Substitutions in a helical minibinder against a Bacteroidota GxxExxY protein

The starting design was an 89-residue helical minibinder modelled against the C-terminal region of a GxxExxY protein from Bacteroidota. All structures and binding outcomes described here came from computation, not from experiment.

Target sequence: MNNTDRNRIIAQIESMMNQIWEKLGEGLPLATYRECLIFELRSAMLSFRENVVIPVTYKYFKPENQLKVDLLIENEIPVEIEMESSEAHRKMMAVLRHSGKPIGLLITLQVKPVRFILNKITYPQKIR

Starting binder sequence: GKEKAEEMAEFLYEYFTEDGIEFLIEQFEEVIDENDEDGLKSLKYSFKYYFEDVDEEEAKEQLELLLEVMEDEELREKLEEEVEELFNQ

Predicted starting complex, target first:
């Protein structure tokens, strides 16, 4: 998948989140908005998987506690819905680093004003 | 002038593969040329997290340098030339 295709899908997700917010408003659990996004993904016939394990290996050892991402859309774009924090951004960075995906979408709830922010997170291929 | 592009190229060469730098340049180019303010904000935030072993002030300086280079067509071309030269030596 090229980056134009990734950006197109991200724009579709942004439209879905705007519609969800317009109809439901603030004050609901993050899980509720996530369920609505999943509903919209199915309605748009976008392929996705939930609770995807991102394999992490330390030397020759694979820990039992693994990195997970909420959604993997079109087998290309990791997506998370979380409260805004530096930890959420670092987690998405780790997801990209270990999955080899160059772009992920971190959807965070901002407090003032209350709204979703769609953070396109990128991770260029590093030498180490 | 062009020494800024050379400095930026040397910094990027230290951390990324050639494909990684091409991707990084492409992402910044797209958001700058399309005046995508939200996209630019997201890229700036991501950039900060690429370098956990670089102090925050240095990361900000390198980001400012990258933006200055990417916003000037002549410097952008020089950056691409310098990156290519570094990987072909």
């Amino acid at each position: 998948m090229n980056n134009t295709d990734r950006n197109r899908i991200i724009a579709q997700i942004e439209s879905m989140m705007n519609q969800i917010w317009e109809k439901l408003g603030e004050g609901l659990p993050l899980a509720t908005y996530r369920e609505c996004l999943i509903f919209e993904l199915r309605s748009a016939m976008l392929s996705f998987r939930e609770n995807v394990v991102i394999p992490v290996t330390y030397k020759y050892f694979k820990p039992e506690n693994q990195l997970k991402v909420d959604l993997l859309i079109e087998n290309e774009i990791p997506v998370e819905i979380e409260m805004e924090s530096s930890e959420a951004h670092r987690k998405m960075m780790a997801v990209l680093r270990h999955s080899g995906k160059p772009i992920g979408l971190l959807i965070t709830l901002q407090v003032k004003p209350v709204r979703f922010i769609l953070n396109k997170i990128t991770y260029p291929q590093k030498i180490r | 002038g062009k020494e800024k592009a050379e400095e930026m190229a040397e910094f990027l060469y230290e951390y990324f593969t050639e494909d990684g730098i091409e991707f990084l340049i492409e992402q910044f180019e797209e958001v700058i040329d399309e005046n995508d303010e939200d996209g630019l904000k997201s890229l700036k935030y991501s950039f900060k997290y690429y370098f956990e072993d670089v102090d925050e002030e240095e990361a900000k300086e390198q980001l400012e340098l990258l933006l200055e280079v990417m916003e000037d067509e002549e410097l952008r071309e020089k950056l691409e030339e310098e990156v290519e030269e570094l990987f072909n030596q």

Binder Y15, F16 and T17, at the end of helix 1 and in the following loop, lay along the target's P124 to I127 loop, with Y15 and T17 pairing backbone to backbone. From helix 2, F23 packed against target N3, P102, I103, T122 and P124, and E30 hydrogen-bonded to target N7. Helix 3 set S42, L43, S46 and Y50 along the target strand ending at T122, while Y45 and Y49 leaned on the target helix bearing H89 and M93.

Each round made one substitution in the reference, meaning the best design up to that point, and was compared with it.

Round 1 made F16W, and predicted binding was far weaker. Binder F16 had packed against target P124 and K126, whereas the tryptophan variant could not be placed on the target with confidence. The larger ring may not have fitted against this loop, though that is only an inference.

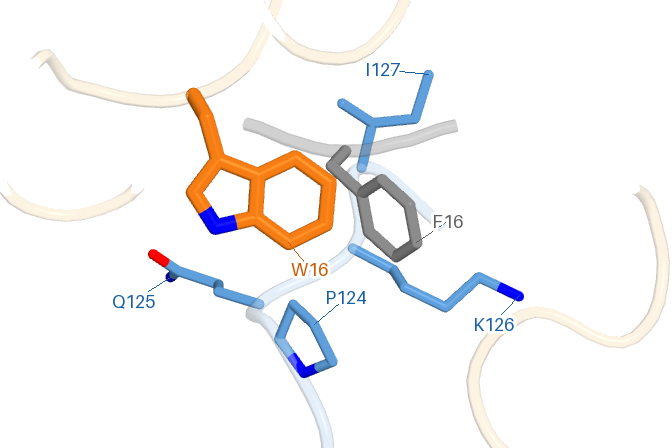
F16W laid onto the earlier design's pose by target P124 to I127, with the old side chain gray, the new one orange and target residues blue. Each close-up shows one of several predicted models, with close polar atoms joined by dashes; the text counts only contacts that most of the models share.

Y50W, in round 2, gave much stronger predicted binding and became the reference. Like the tyrosine, W50 on helix 3 packed against target T122, Y123 and P124, hydrogen-bonded to the backbone of T122 and used its own backbone to bond to K126. It gave up packing on M93 and a hydrogen bond to the T122 side chain. Elsewhere, binder E26 and S46 gained packing on target N3 and T122 respectively, while S42 lost it on N119 and Y49 on H89. The broad indole plausibly covered the T122 to P124 surface better while still offering a hydrogen-bond donor.

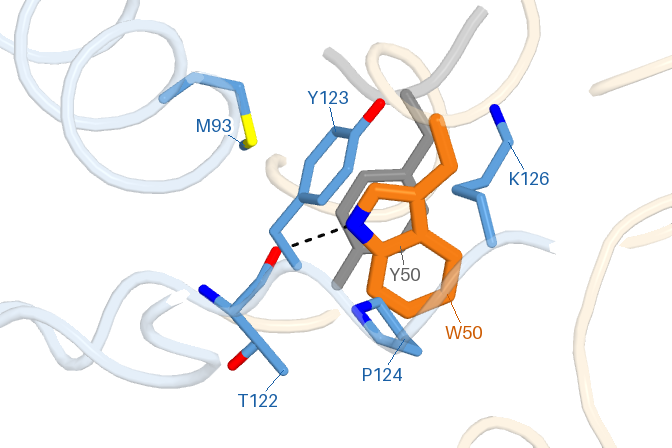
Y50W with target M93, T122, Y123, P124 and K126.

In round 3, F16L left predicted binding much weaker. The leucine still lay against target P124 and K126, but over on helix 3, binder S46 lost its packing and hydrogen bond at T122. Replacing a flat ring with a smaller, branched side chain may have changed how the whole binder was seated.

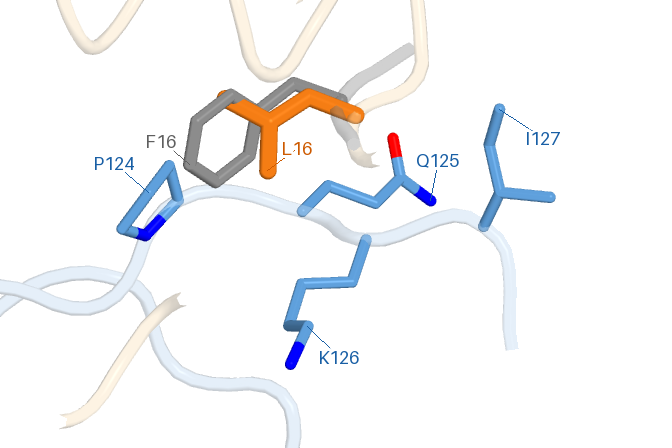
F16L beside target P124 to I127.

Round 4 tried S46Y, for which modelled binding was far weaker. Binder S46 had sat against target T122 and hydrogen-bonded to its backbone. With tyrosine there, no reliable complex emerged, suggesting that an aromatic ring was too bulky where helix 3 met the strand.

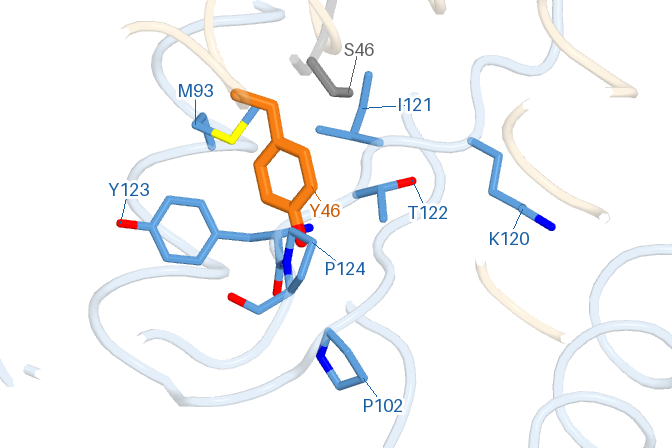
S46Y laid onto the earlier design's pose, near target M93, P102 and K120 to P124.

With E30K in round 5, predicted binding stayed about the same. In the reference, binder E30 hydrogen-bonded to target N7 and formed a salt bridge with K120. The lysine only grazed N7, and binder E26 lost its packing on N3. That even a charge reversal was tolerated suggested these polar contacts added little, as is common where water competes for them.

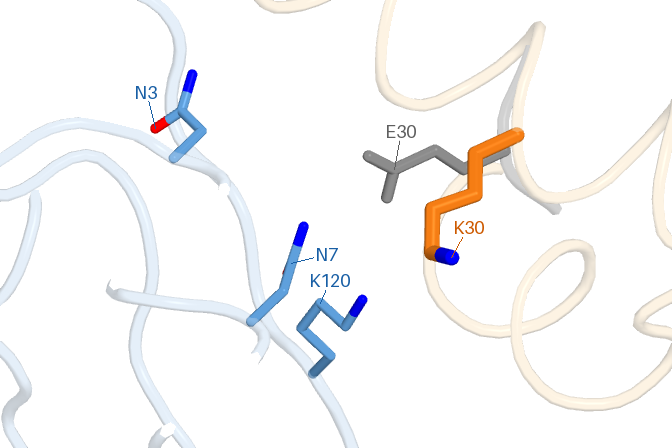
E30K with target N3, N7 and K120.

E26K made no real difference to computed binding in round 6. Binder E26, on helix 2, had packed against target N3 and hydrogen-bonded to it, while the lysine scarcely reached it. This contact with the target's N-terminal helix appeared dispensable.

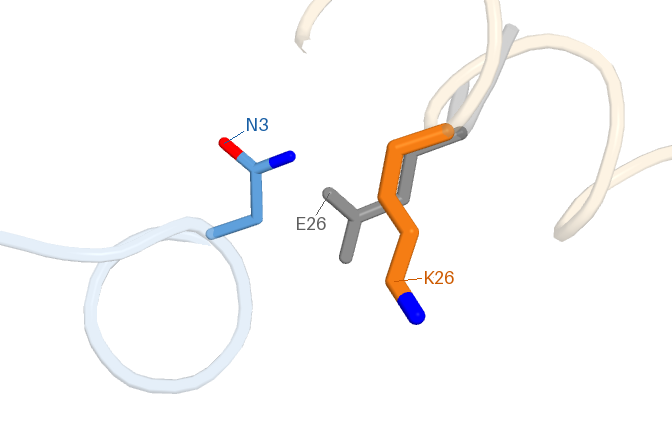
E26K next to target N3.

Round 7 introduced F16E, and much weaker binding was predicted. The phenylalanine's packing on target P124 and K126 gave way to a model with no dependable placement. Although a glutamate might in principle pair with K126, the site seemed to need a nonpolar face for the proline ring and the lysine's hydrocarbon stem.

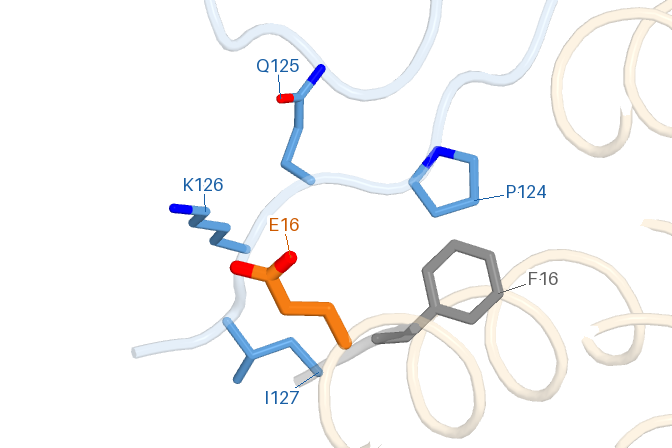
F16E alongside target P124 to I127.

For L43N, in round 8, predicted binding was far weaker. Binder L43 had packed from helix 3 onto target T122, and the position of the asparagine variant on the target was uncertain. Asparagine is near leucine in size but polar, so the loss probably reflected a need for hydrophobic packing, against the threonine or within the binder itself.

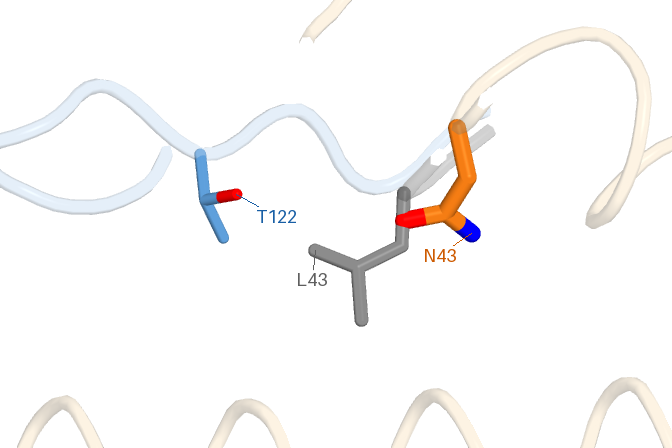
L43N with target T122.

F16M followed in round 9, with much weaker modelled binding. The methionine kept contact with target P124 but not K126, and neighbouring binder T17 lost its hydrogen bonds to Q125, including the backbone pairing. Taken with the tryptophan, leucine and glutamate results, this implied that hydrophobicity alone was not enough and that the size and shape of the phenyl ring mattered.

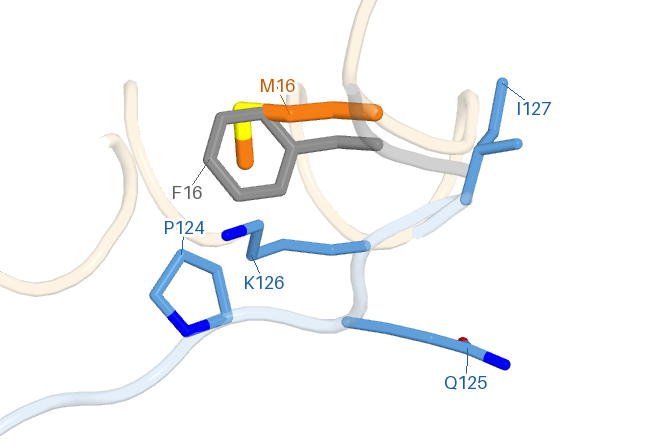
F16M at target P124 to I127.

Round 10 made S46D, which was predicted to bind more strongly and was carried forward with Y50W as the new reference. The aspartate kept the serine's hydrogen bond to the backbone of target T122, added hydrogen bonds to the side chains of T122 and H89, and packed against M93 and I121. Binder Y49 regained its packing on H89, while E26 lost its packing on N3. A short carboxylate apparently linked the target's strand and helix without the crowding inferred for tyrosine.

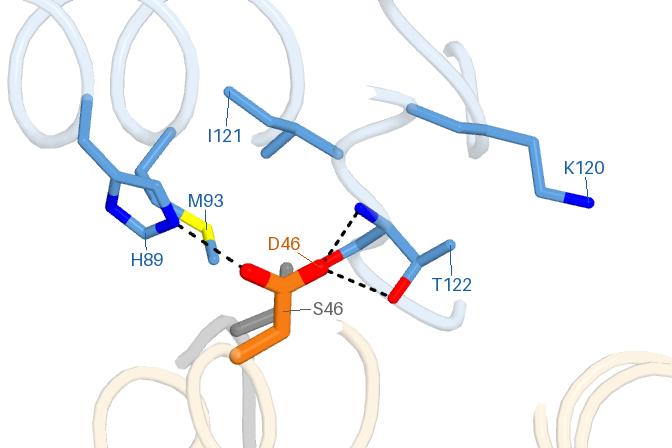
S46D among target H89, M93, K120, I121 and T122.

S42N, in round 11, left predicted binding essentially unchanged. Binder S42 had hydrogen-bonded to the backbone of target K120, and the asparagine made only faint contact with that residue. The bond seemed to contribute little at this end of the strand.

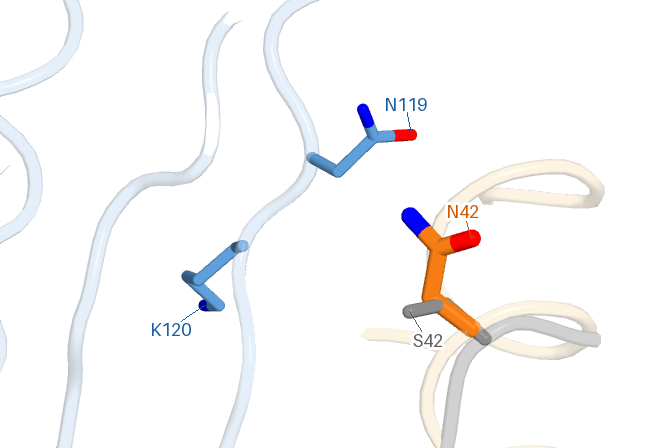
S42N near target N119 and K120.

In round 12, E30S had little effect on expected binding. The glutamate's hydrogen bond to target N7 disappeared, and the short serine held no lasting contact with the target. As with lysine, the result suggested that the interface did not depend on binder position 30.

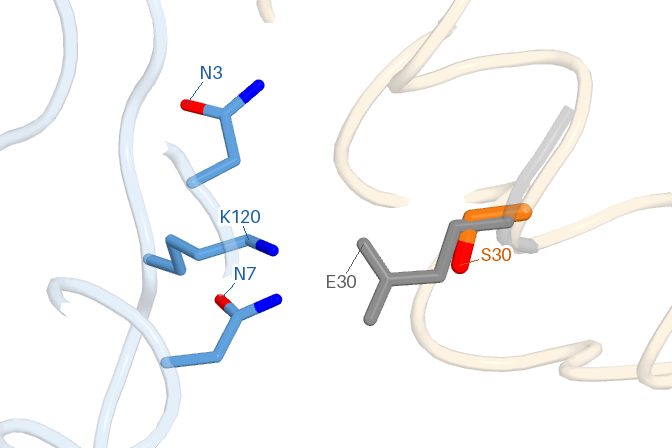
E30S with target N3, N7 and K120.

Round 13 tested L43S, and computed binding became far weaker. Where the leucine had rested on target T122, the serine variant yielded no trustworthy binding arrangement. Polar replacements of different sizes had now fared alike, supporting the idea that this position needed a nonpolar side chain.

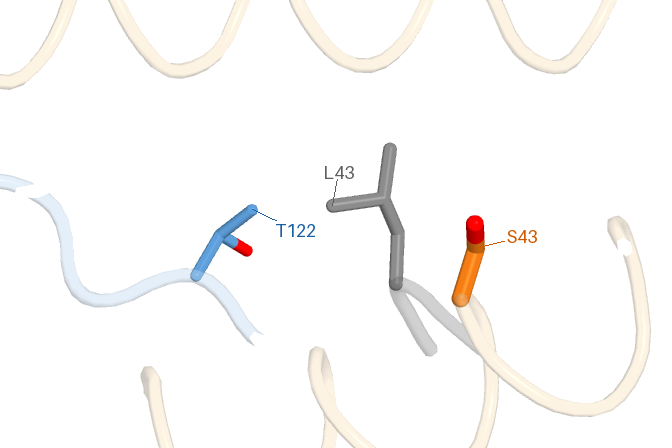
L43S beside target T122.

Predicted binding held about level with Q27K in round 14. In the reference, binder Q27 on helix 2 hydrogen-bonded to target K120, and the substitution put a positive charge near that lysine instead. The contacts alone would have suggested a penalty, but long, flexible side chains may have been able to ease the repulsion in water.

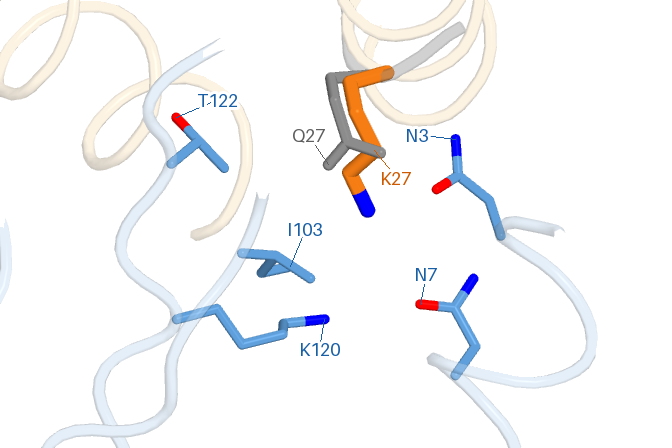
Q27K with target N3, N7, I103, K120 and T122.

F23Y, in round 15, produced far weaker predicted binding. Binder F23 had nestled among target P102, I103, T122 and P124. Of these the tyrosine kept only P102, instead packing on R6 and hydrogen-bonding to R6 and the backbone of M1. Binder D46 also lost its hydrogen bond to the T122 side chain. The added hydroxyl probably did not suit the largely nonpolar patch and drew the ring toward polar partners that could not make up for the lost packing.

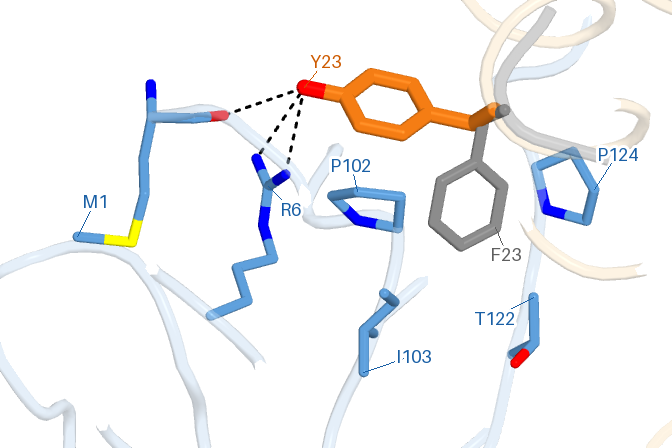
F23Y with target M1, R6, P102, I103, T122 and P124.

Round 16 made Y13V, with no appreciable change in modelled binding. Binder Y13, on helix 1, had only brushed target I127, and valine did the same. There was little contact for the smaller side chain to lose.

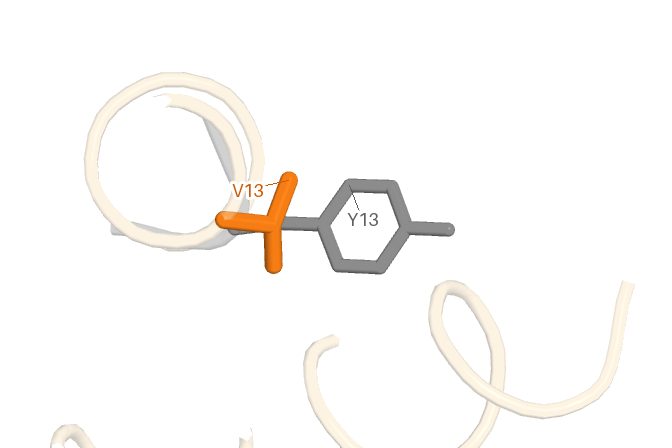
Y13V, with no target residue close enough to be drawn.

With D46E in round 17, predicted binding was weaker. The glutamate preserved the hydrogen bonds to target T122 and the packing on M93 and I121, but lost the bond to H89. Binder Y49 also came away from H89 and M93. Since the charge was the same, the extra methylene was the likely cause, leaving the carboxylate poorly placed to join strand and helix.

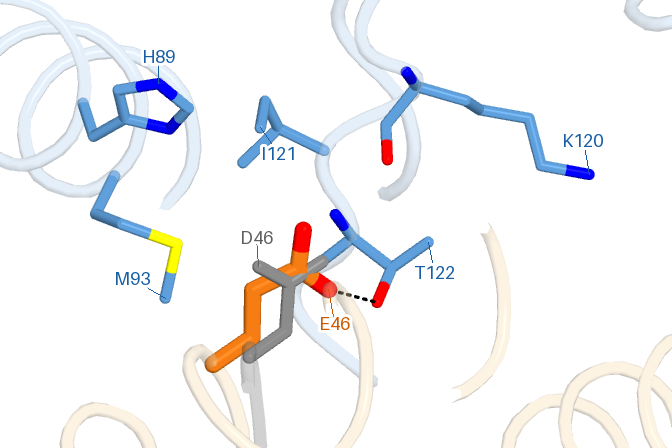
D46E among target H89, M93, K120, I121 and T122.

E30D, in round 18, was predicted to bind about as well as the reference. The shorter aspartate hardly met target N7, to which the glutamate had hydrogen-bonded. Acidic, basic and small neutral side chains had thus all behaved similarly at binder position 30.

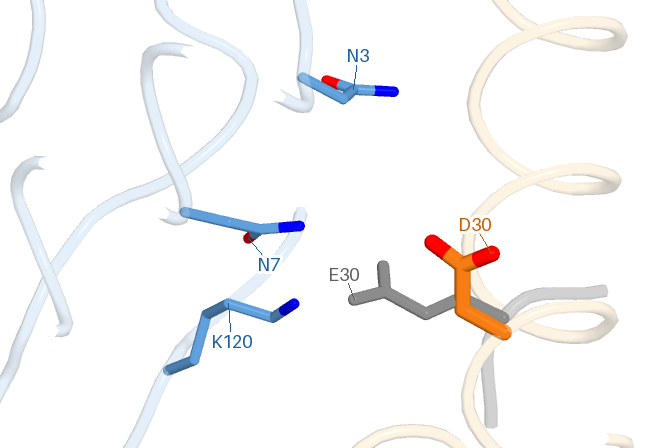
E30D with target N3, N7 and K120.

Round 19 made W50F, and predicted binding turned much weaker. The phenylalanine kept the packing on target T122, Y123 and P124 and the main-chain bond to K126, and binder E26 regained packing on N3. However, a phenyl ring has no donor, and the hydrogen bond to the T122 backbone was lost. Tyrosine had made that bond and still trailed tryptophan, so the indole's advantage probably lay in its larger surface as well as its NH.

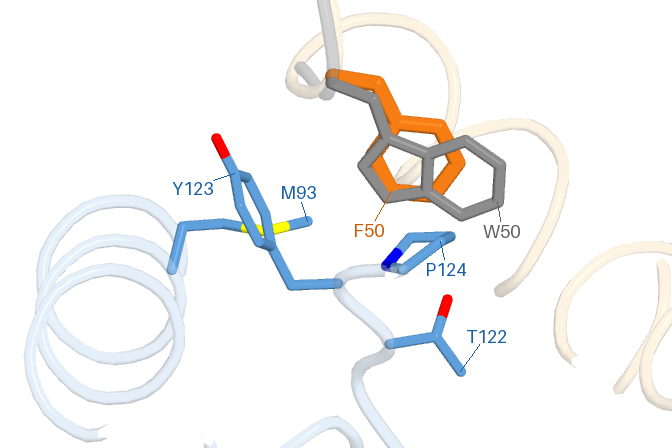
W50F with target M93, T122, Y123 and P124.

The best design overall was S46D/Y50W. Its predicted binding was far stronger than that of the starting design, and its interface was modelled with confidence.

Final binder sequence: GKEKAEEMAEFLYEYFTEDGIEFLIEQFEEVIDENDEDGLKSLKYDFKYWFEDVDEEEAKEQLELLLEVMEDEELREKLEEEVEELFNQ

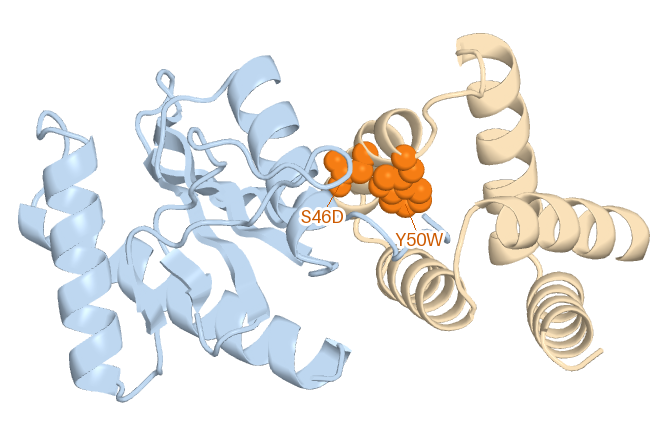
The final complex, with the target pale blue, the binder pale orange and the side chains that differ from the start as orange spheres.

The predictions favored a binder built around the target's T122 to P124 segment and the loop beyond it. At binder position 50 they favored tryptophan, a broad ring able to donate a hydrogen bond to the T122 backbone. At 46 they favored aspartate, bridging T122 and H89, over serine or the longer glutamate, and they strongly disfavored tyrosine. Phenylalanine was preferred at 16, against P124 and K126, and at 23, against P102, I103, T122 and P124, with hydrophobic leucine at 43 on T122. The backbone pairing of binder Y15 and T17 with target I127 and Q125 persisted in the best design, though neither residue was substituted.

The changes to avoid, by these models, were a different size, shape or charge at 16, a ring hydroxyl at 23, a polar side chain at 43 and a smaller ring at 50. Binder positions 13, 26, 27, 30 and 42 tolerated the substitutions tried, but none of those brought a gain in predicted binding.